Side-chain changes in a minibinder against an SH3b domain

The target was an SH3b domain-containing protein from the SAR116 cluster.

Target sequence: MPISTATAQEAKLSVRGSGHPIPRFVTIKFEKANLRAGPGSEYPVLWQYRRLGLPVLVDAEFGVWRKVVDHEGTSGWMRGSLLGLKRNAFVTKGVIKIRAQDNQEARVIAVAERGALLDLETCPKQWCRVAHGDITGWVPRHSIWGIMDGEVIN

Starting binder sequence: MTPEEMYKNWDLEQLEKMLKRVKLEKEYLELHGYSPYVPPPFNNNPTKEDFDEVIKVLEKLIKEKQ

The predicted pose of the binder on its target:
Amino acid sequence: MPISTATAQEAKLSVRGSGHPIPRFVTIKFEKANLRAGPGSEYPVLWQYRRLGLPVLVDAEFGVWRKVVDHEGTSGWMRGSLLGLKRNAFVTKGVIKIRAQDNQEARVIAVAERGALLDLETCPKQWCRVAHGDITGWVPRHSIWGIMDGEVIN
Amino acid sequence: MTPEEMYKNWDLEQLEKMLKRVKLEKEYLELHGYSPYVPPPFNNNPTKEDFDEVIKVLEKLIKEKQ
């Protein structure tokens, strides 16, 4: 009796998605990640991303594929193995001030320019704690890409 | 593969979105000397000339589909 016939049903079960919430923010965990027109290697590449740690929003799943949206609103499909559960913040506009405490009067300890990538540590209310190197501080939650409206990260 | 071969079967909405995005990323390249986003059909760090070629093709195809 061959035992290989169970493999096809396991592959179908593994194609049912991750069990994680949708939508959700994830990060690109490789230096190169293809964004494709559809959920399969046969679909053309729309963009190759070369930004390790870039946050993207997953809004659909199909098997091992994830439909993602980036900070400019571009959407497409990535293989789930390119994505990780780490949470990052990405500065999309202007220059943001990183403050010592979670209020507008707090001392500015650093600035982050458009394109900056920060570790996203907590977002309990209207401010998020972010980190980069030796800097840890607070930014308004709406100043970053990487956190959903109403989402709480403790 | 050429940019025209890549984009010829894209619909108008996708072509317009790509054109907007490619122009943005070309501006980034001009300011910073590199782009972290590579448009098809390229698979290396794109040059200003590579972005210009893609823009030219996208504009042509958009006009043809109007």
């Amino acid at each position: 009796m061959p035992i290989s016939t169970a493999t096809a049903q396991e592959a179908k079960l593994s194609v049912r998605g991750s069990g994680h919430p949708i939508p959700r923010f994830v990060t690109i965990k490789f230096e190169k990640a293809n964004l494709r027109a559809g959920p399969g290697s046969e679909y053309p590449v729309l963009w190759q991303y070369r930004r390790l740690g870039l946050p993207v929003l997953v809004d659909a799943e199909f098997g091992v594929w994830r439909k993602v949206v980036d900070h400019e609103g571009t959407s497409g499909w990535m293989r789930g193995s390119l994505l990780g559960l780490k949470r990052n913040a990405f500065v999309t506009k202007g220059v943001i001030k990183i403050r010592a405490q979670d209020n507008q009067e707090a001392r500015v300890i650093a600035v982050a320019e458009r394109g900056a990538l920060l570790d996203l540590e907590t977002c309990p209310k209207q401010w998020c704690r972010v980190a980069h190197g030796d800097i840890t501080g607070w930014v308004p939650r709406h100043s970053i890409w990487g956190i959903m409206d109403g989402e709480v990260i403790n | 593969m050429t940019p025209e071969e890549m984009y010829k079967n894209w619909d108008l909405e996708q072509l317009e979105k790509m054109l907007k995005r490619v122009k943005l990323e070309k501006e980034y390249l001009e300011l910073h000397g590199y782009s972290p986003y590579v448009p098809p059909p390229f698979n290396n760090n794109p040059t200003k000339e590579d972005f210009d070629e893609v823009i030219k093709v996208l504009e042509k195809l958009i006009k043809e589909k109007q």

All structures and binding outcomes described here were computed, and none was measured.

The first step changed L to Q at position 24, in the binder's second helix, where leucine lay against target E72. When this change was introduced into the starting template, predicted binding weakened. The variant could not be placed reliably on the target, but polar glutamine may have been a poorer partner for the carbon stem of E72. Leucine stayed.

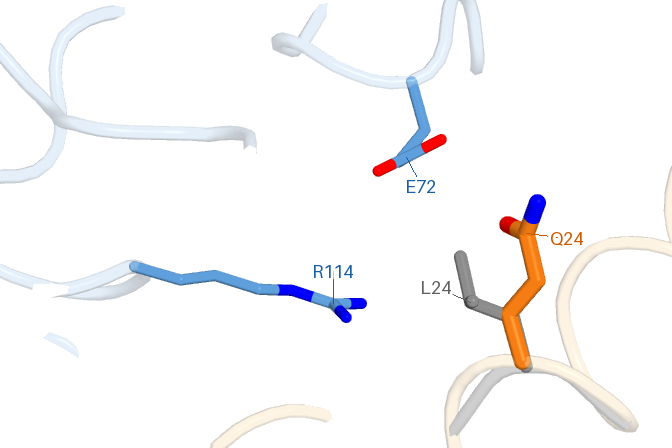
L to Q at position 24 near target E72 and R114, with the old side chain gray, the new one orange and target residues blue. The close-ups each come from a single predicted structure, whose polar contacts are dashed; only those that persist from model to model count as bonds in the text.

Next came F to V at position 42, a binder loop site with no consistent target contact. The variant came out ahead in the prediction and became the template. Valine made no lasting contact either, so the interface did not explain the gain.

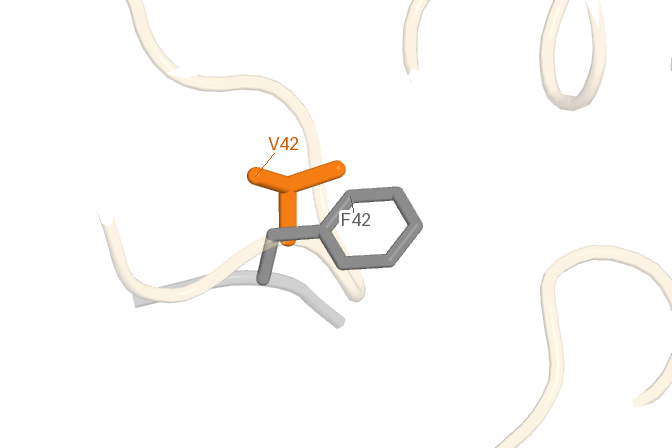
F to V at position 42, with no target residue close enough to be drawn.

In the same loop, N to R at position 44 replaced a residue that only grazed target R50. Predicted binding went up, and the change was kept. Arginine also just grazed R50, while binder Y37 lost its packing against target L54. Neither observation accounted for the improvement.

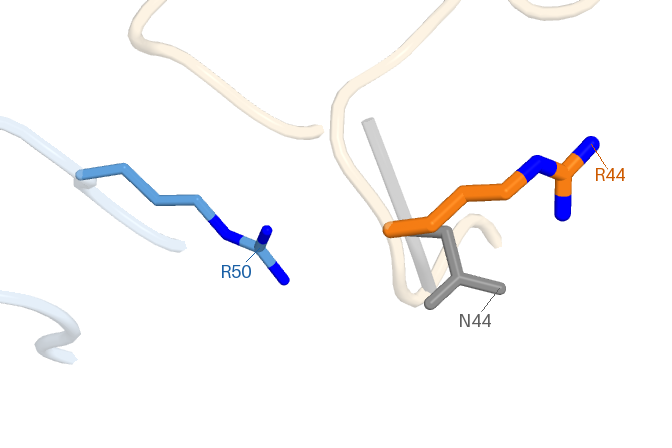
N to R at position 44, beside target R50.

The change of V to I at position 22 enlarged a helix residue that rested on target W47. Predicted affinity registered a large fall, and valine was retained. No dependable bound structure emerged. Binder M18, R21, Y37 and P39 also gathered around W47, perhaps leaving no room for another carbon.

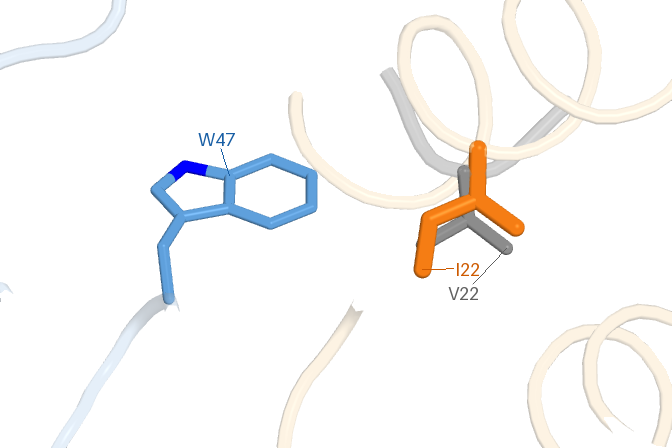
V to I at position 22, beside target W47.

Binder Y37 packed against target W47 and Y49 and formed a hydrogen bond with target H71. When Y to F at position 37 was introduced, modelled binding was greatly weakened, so tyrosine stayed. The variant's placement was uncertain. Phenylalanine kept the ring but lacked the hydroxyl, suggesting that the bond to H71 helped anchor this loop.

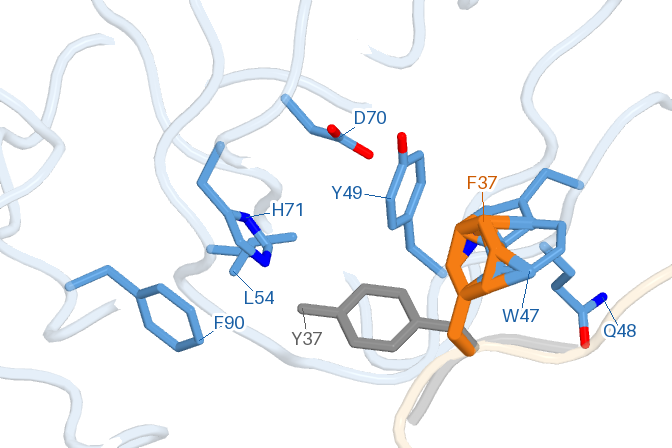
Y to F at position 37, among target residues including W47, Y49 and H71.

The following step changed H to E at position 32, where the second helix lightly brushed target R114. The variant was predicted to be far ahead of the template and replaced it, carrying V42 and R44 along. Glutamate formed a salt bridge with R114. The gain probably came from offering the positive arginine a full negative charge in place of a mostly neutral ring.

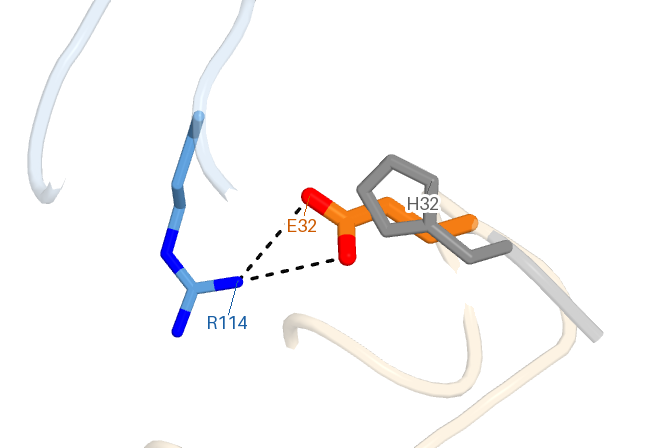
H to E at position 32, beside target R114.

With L to Y at position 24, the leucine against target E72 gave way to an aromatic ring. Computed binding went down sharply, and the template stood. No trustworthy arrangement of the complex was found. Taken with the glutamine result, this suggested a preference for a nonpolar side chain of moderate size.

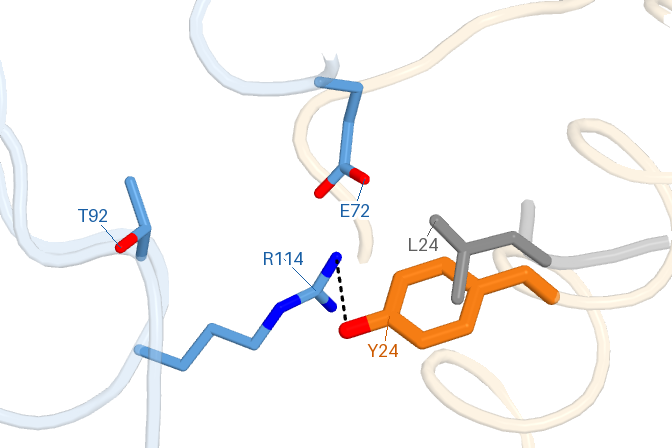
L to Y at position 24, near target E72, T92 and R114.

The change of P to I at position 40 replaced a loop proline that leaned on target L46. Predicted affinity was much lower, and proline was kept. The variant had no well-defined position on the target. Since isoleucine is also hydrophobic, proline's compact shape or its restraint of the backbone probably mattered more than nonpolar character alone.

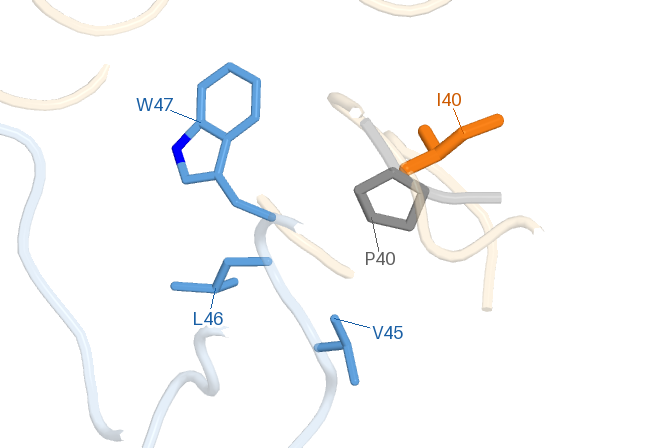
P to I at position 40, near target V45, L46 and W47.

Then R to N at position 44 restored the starting residue where arginine skimmed target R50. When this reversal entered the template, predicted binding was greatly weakened, so arginine remained. Asparagine likewise skimmed R50; binder Y37 regained its packing with target L54, and binder V38 lost its packing with target Q48. Arginine had now been favored in two backgrounds, possibly through an indirect effect on the loop's seating.

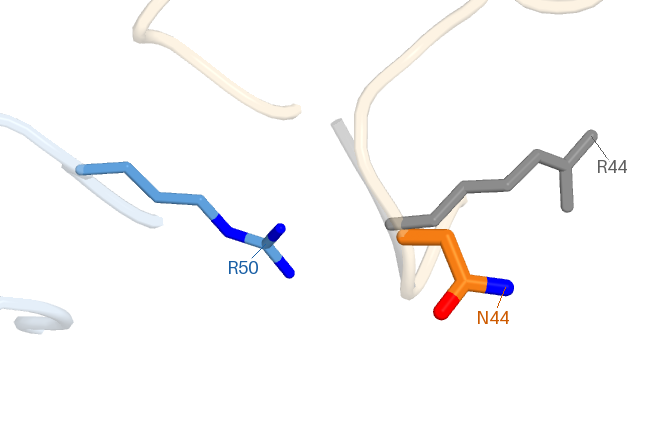
R to N at position 44, beside target R50.

Binder V38 shared a backbone hydrogen bond with target Q48 and nestled against Q48 and R50. Tested with V to A at position 38, the design fell far behind the template in the prediction and was set aside. Its bound geometry was unresolved. Alanine could in principle make the same backbone bond, which pointed to lost side-chain packing or valine's greater preference for an extended chain.

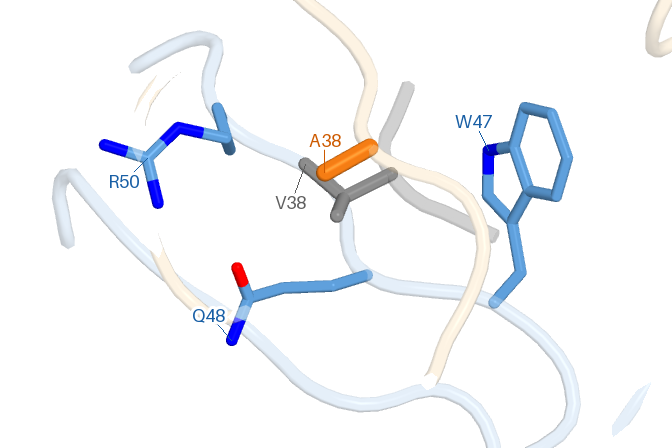
V to A at position 38, near target W47, Q48 and R50.

The neighboring change, P to L at position 39, altered another residue lying on target W47. Expected binding went down steeply, and proline stayed. No reliable complex was obtained. Proline rings often fit well against aromatic faces, and the longer, more flexible leucine may have spoiled that fit.

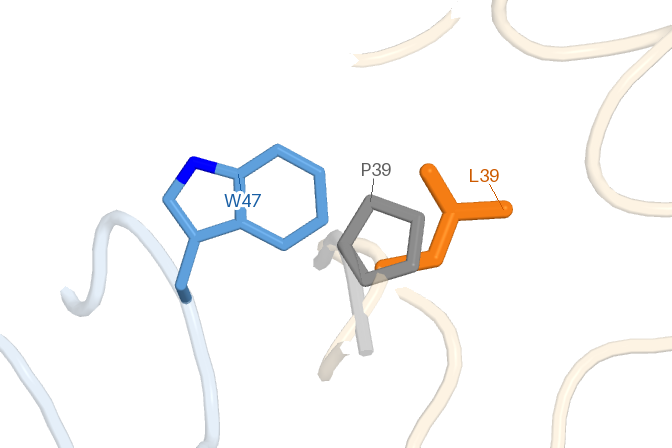
P to L at position 39 beside target W47, with the variant laid onto the template's pose.

Binder P36 made a backbone-to-backbone hydrogen bond with target R50. For P to Y at position 36, predicted affinity showed a large drop, and the template was unchanged. Tyrosine preserved that bond and added both packing and a hydrogen bond with target R51. Binder E25 also gained packing against target W47, but binder V38 lost its packing with target Q48. The added contacts may have come at the cost of a loop shape that proline had supported.

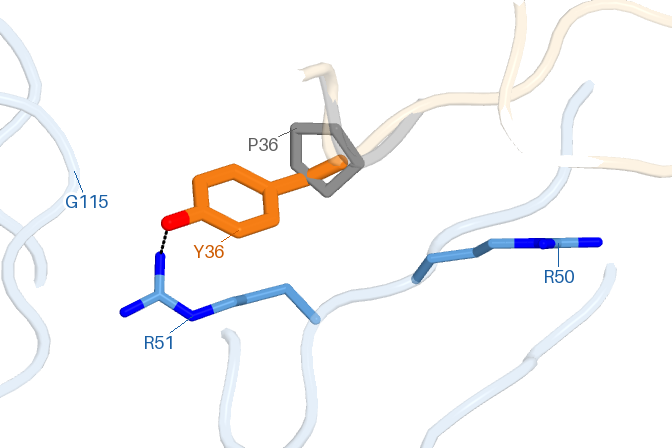
P to Y at position 36, near target R50, R51 and G115.

In the template's second helix, Y28 lay against target R114. When Y to F at position 28 was introduced, computed binding became much weaker, and tyrosine was retained. The variant could not be positioned with confidence. The hydroxyl appeared to matter, although the packing contact alone did not show why.

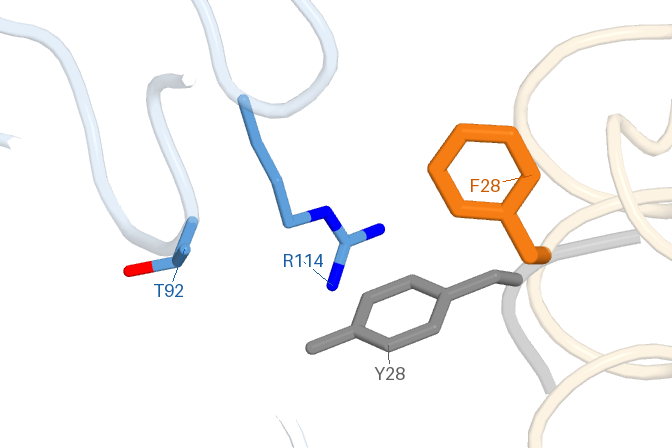
Y to F at position 28, near target T92 and R114.

Another step changed W to M at position 10, a binder loop residue that covered target L46. This variant came out far behind the template in the prediction and was dropped. Its binding mode remained unclear, but a slender methionine probably could not replace the broad, rigid surface of tryptophan.

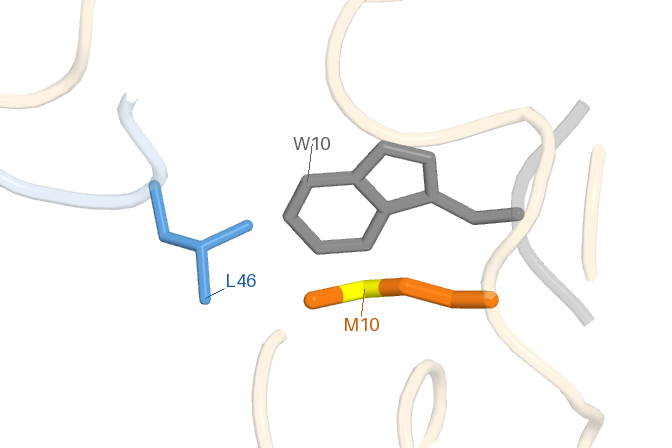
W to M at position 10, beside target L46.

With P to D at position 40, the proline on target L46 was exchanged for a charged residue. Predicted binding went down heavily, so proline again stayed. No convincing bound arrangement emerged. Charge beside a leucine may have been unfavorable, but the loss with isoleucine as well suggested a need for the proline ring itself.

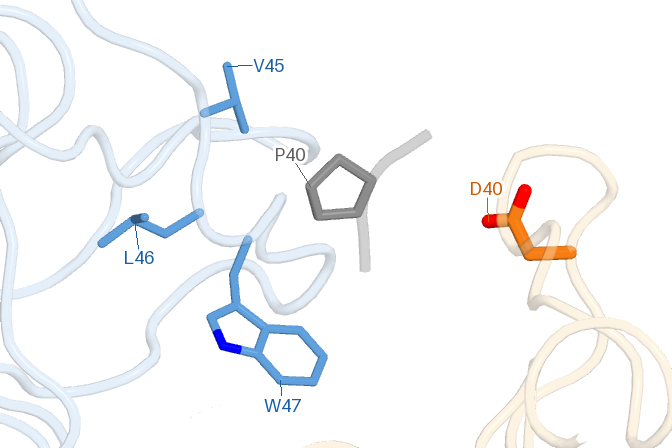
P to D at position 40 near target V45, L46 and W47, with the variant laid onto the template's pose.

The change of E to W at position 25 replaced a helix residue in only glancing contact with target W47 and R114. Modelled affinity registered a steep decline, and glutamate was kept. The complex was too uncertain to assign new contacts. Tryptophan may have been too bulky for the space between helix and target.

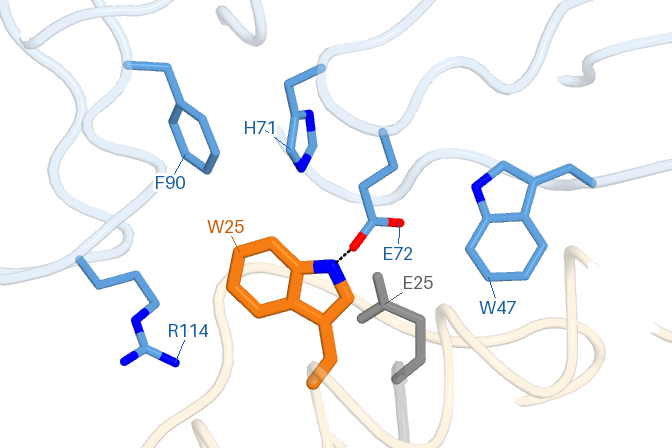
E to W at position 25, among target W47, H71, E72, F90 and R114.

The best design therefore carried F to V at position 42, N to R at position 44 and H to E at position 32. It was predicted to bind far better than the starting design, with a confidently modelled interface.

Final binder sequence: MTPEEMYKNWDLEQLEKMLKRVKLEKEYLELEGYSPYVPPPVNRNPTKEDFDEVIKVLEKLIKEKQ

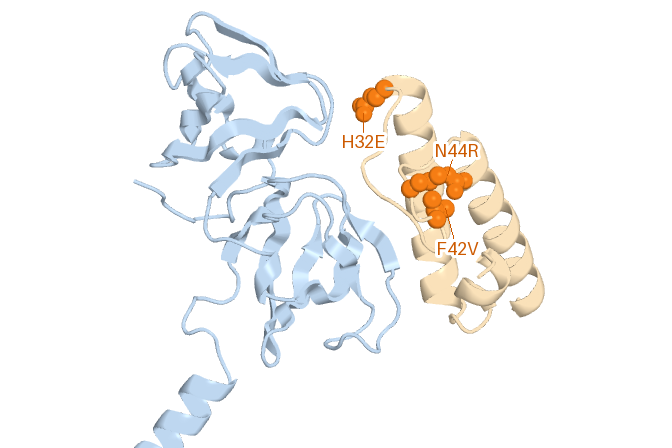
The whole final complex, with the target pale blue, the binder pale orange and the side chains that differ from the start as orange spheres.

The predictions favored a binder that fitted closely around target L46 and W47. Binder W10 and P40 supplied a broad aromatic surface and a compact ring for L46, while binder M18, R21, V22, Y37 and P39 surrounded W47, with a small branched side chain preferred at 22 and proline at 39. The binder loop did best with P36 and V38 making backbone bonds to target R50 and Q48, and with a tyrosine hydroxyl at 37 for target H71. Binder Y34 and N45 added hydrogen bonds to R50, though neither was varied.

Along the helix, the predictions favored an acidic residue at 32 and tyrosine at 28 for target R114, and leucine at 24 against target E72. Binder R21, also unvaried, formed a salt bridge with target D70 and a hydrogen bond with target T74. Back in the loop, valine at 42 and arginine at 44 were preferred despite little direct contact. The changes to avoid, by these predictions, were adding bulk at 22, 24 or 25, placing a polar residue at 24, trimming 10 or 38, removing the hydroxyl at 28 or 37, and replacing the prolines at 36, 39 or 40.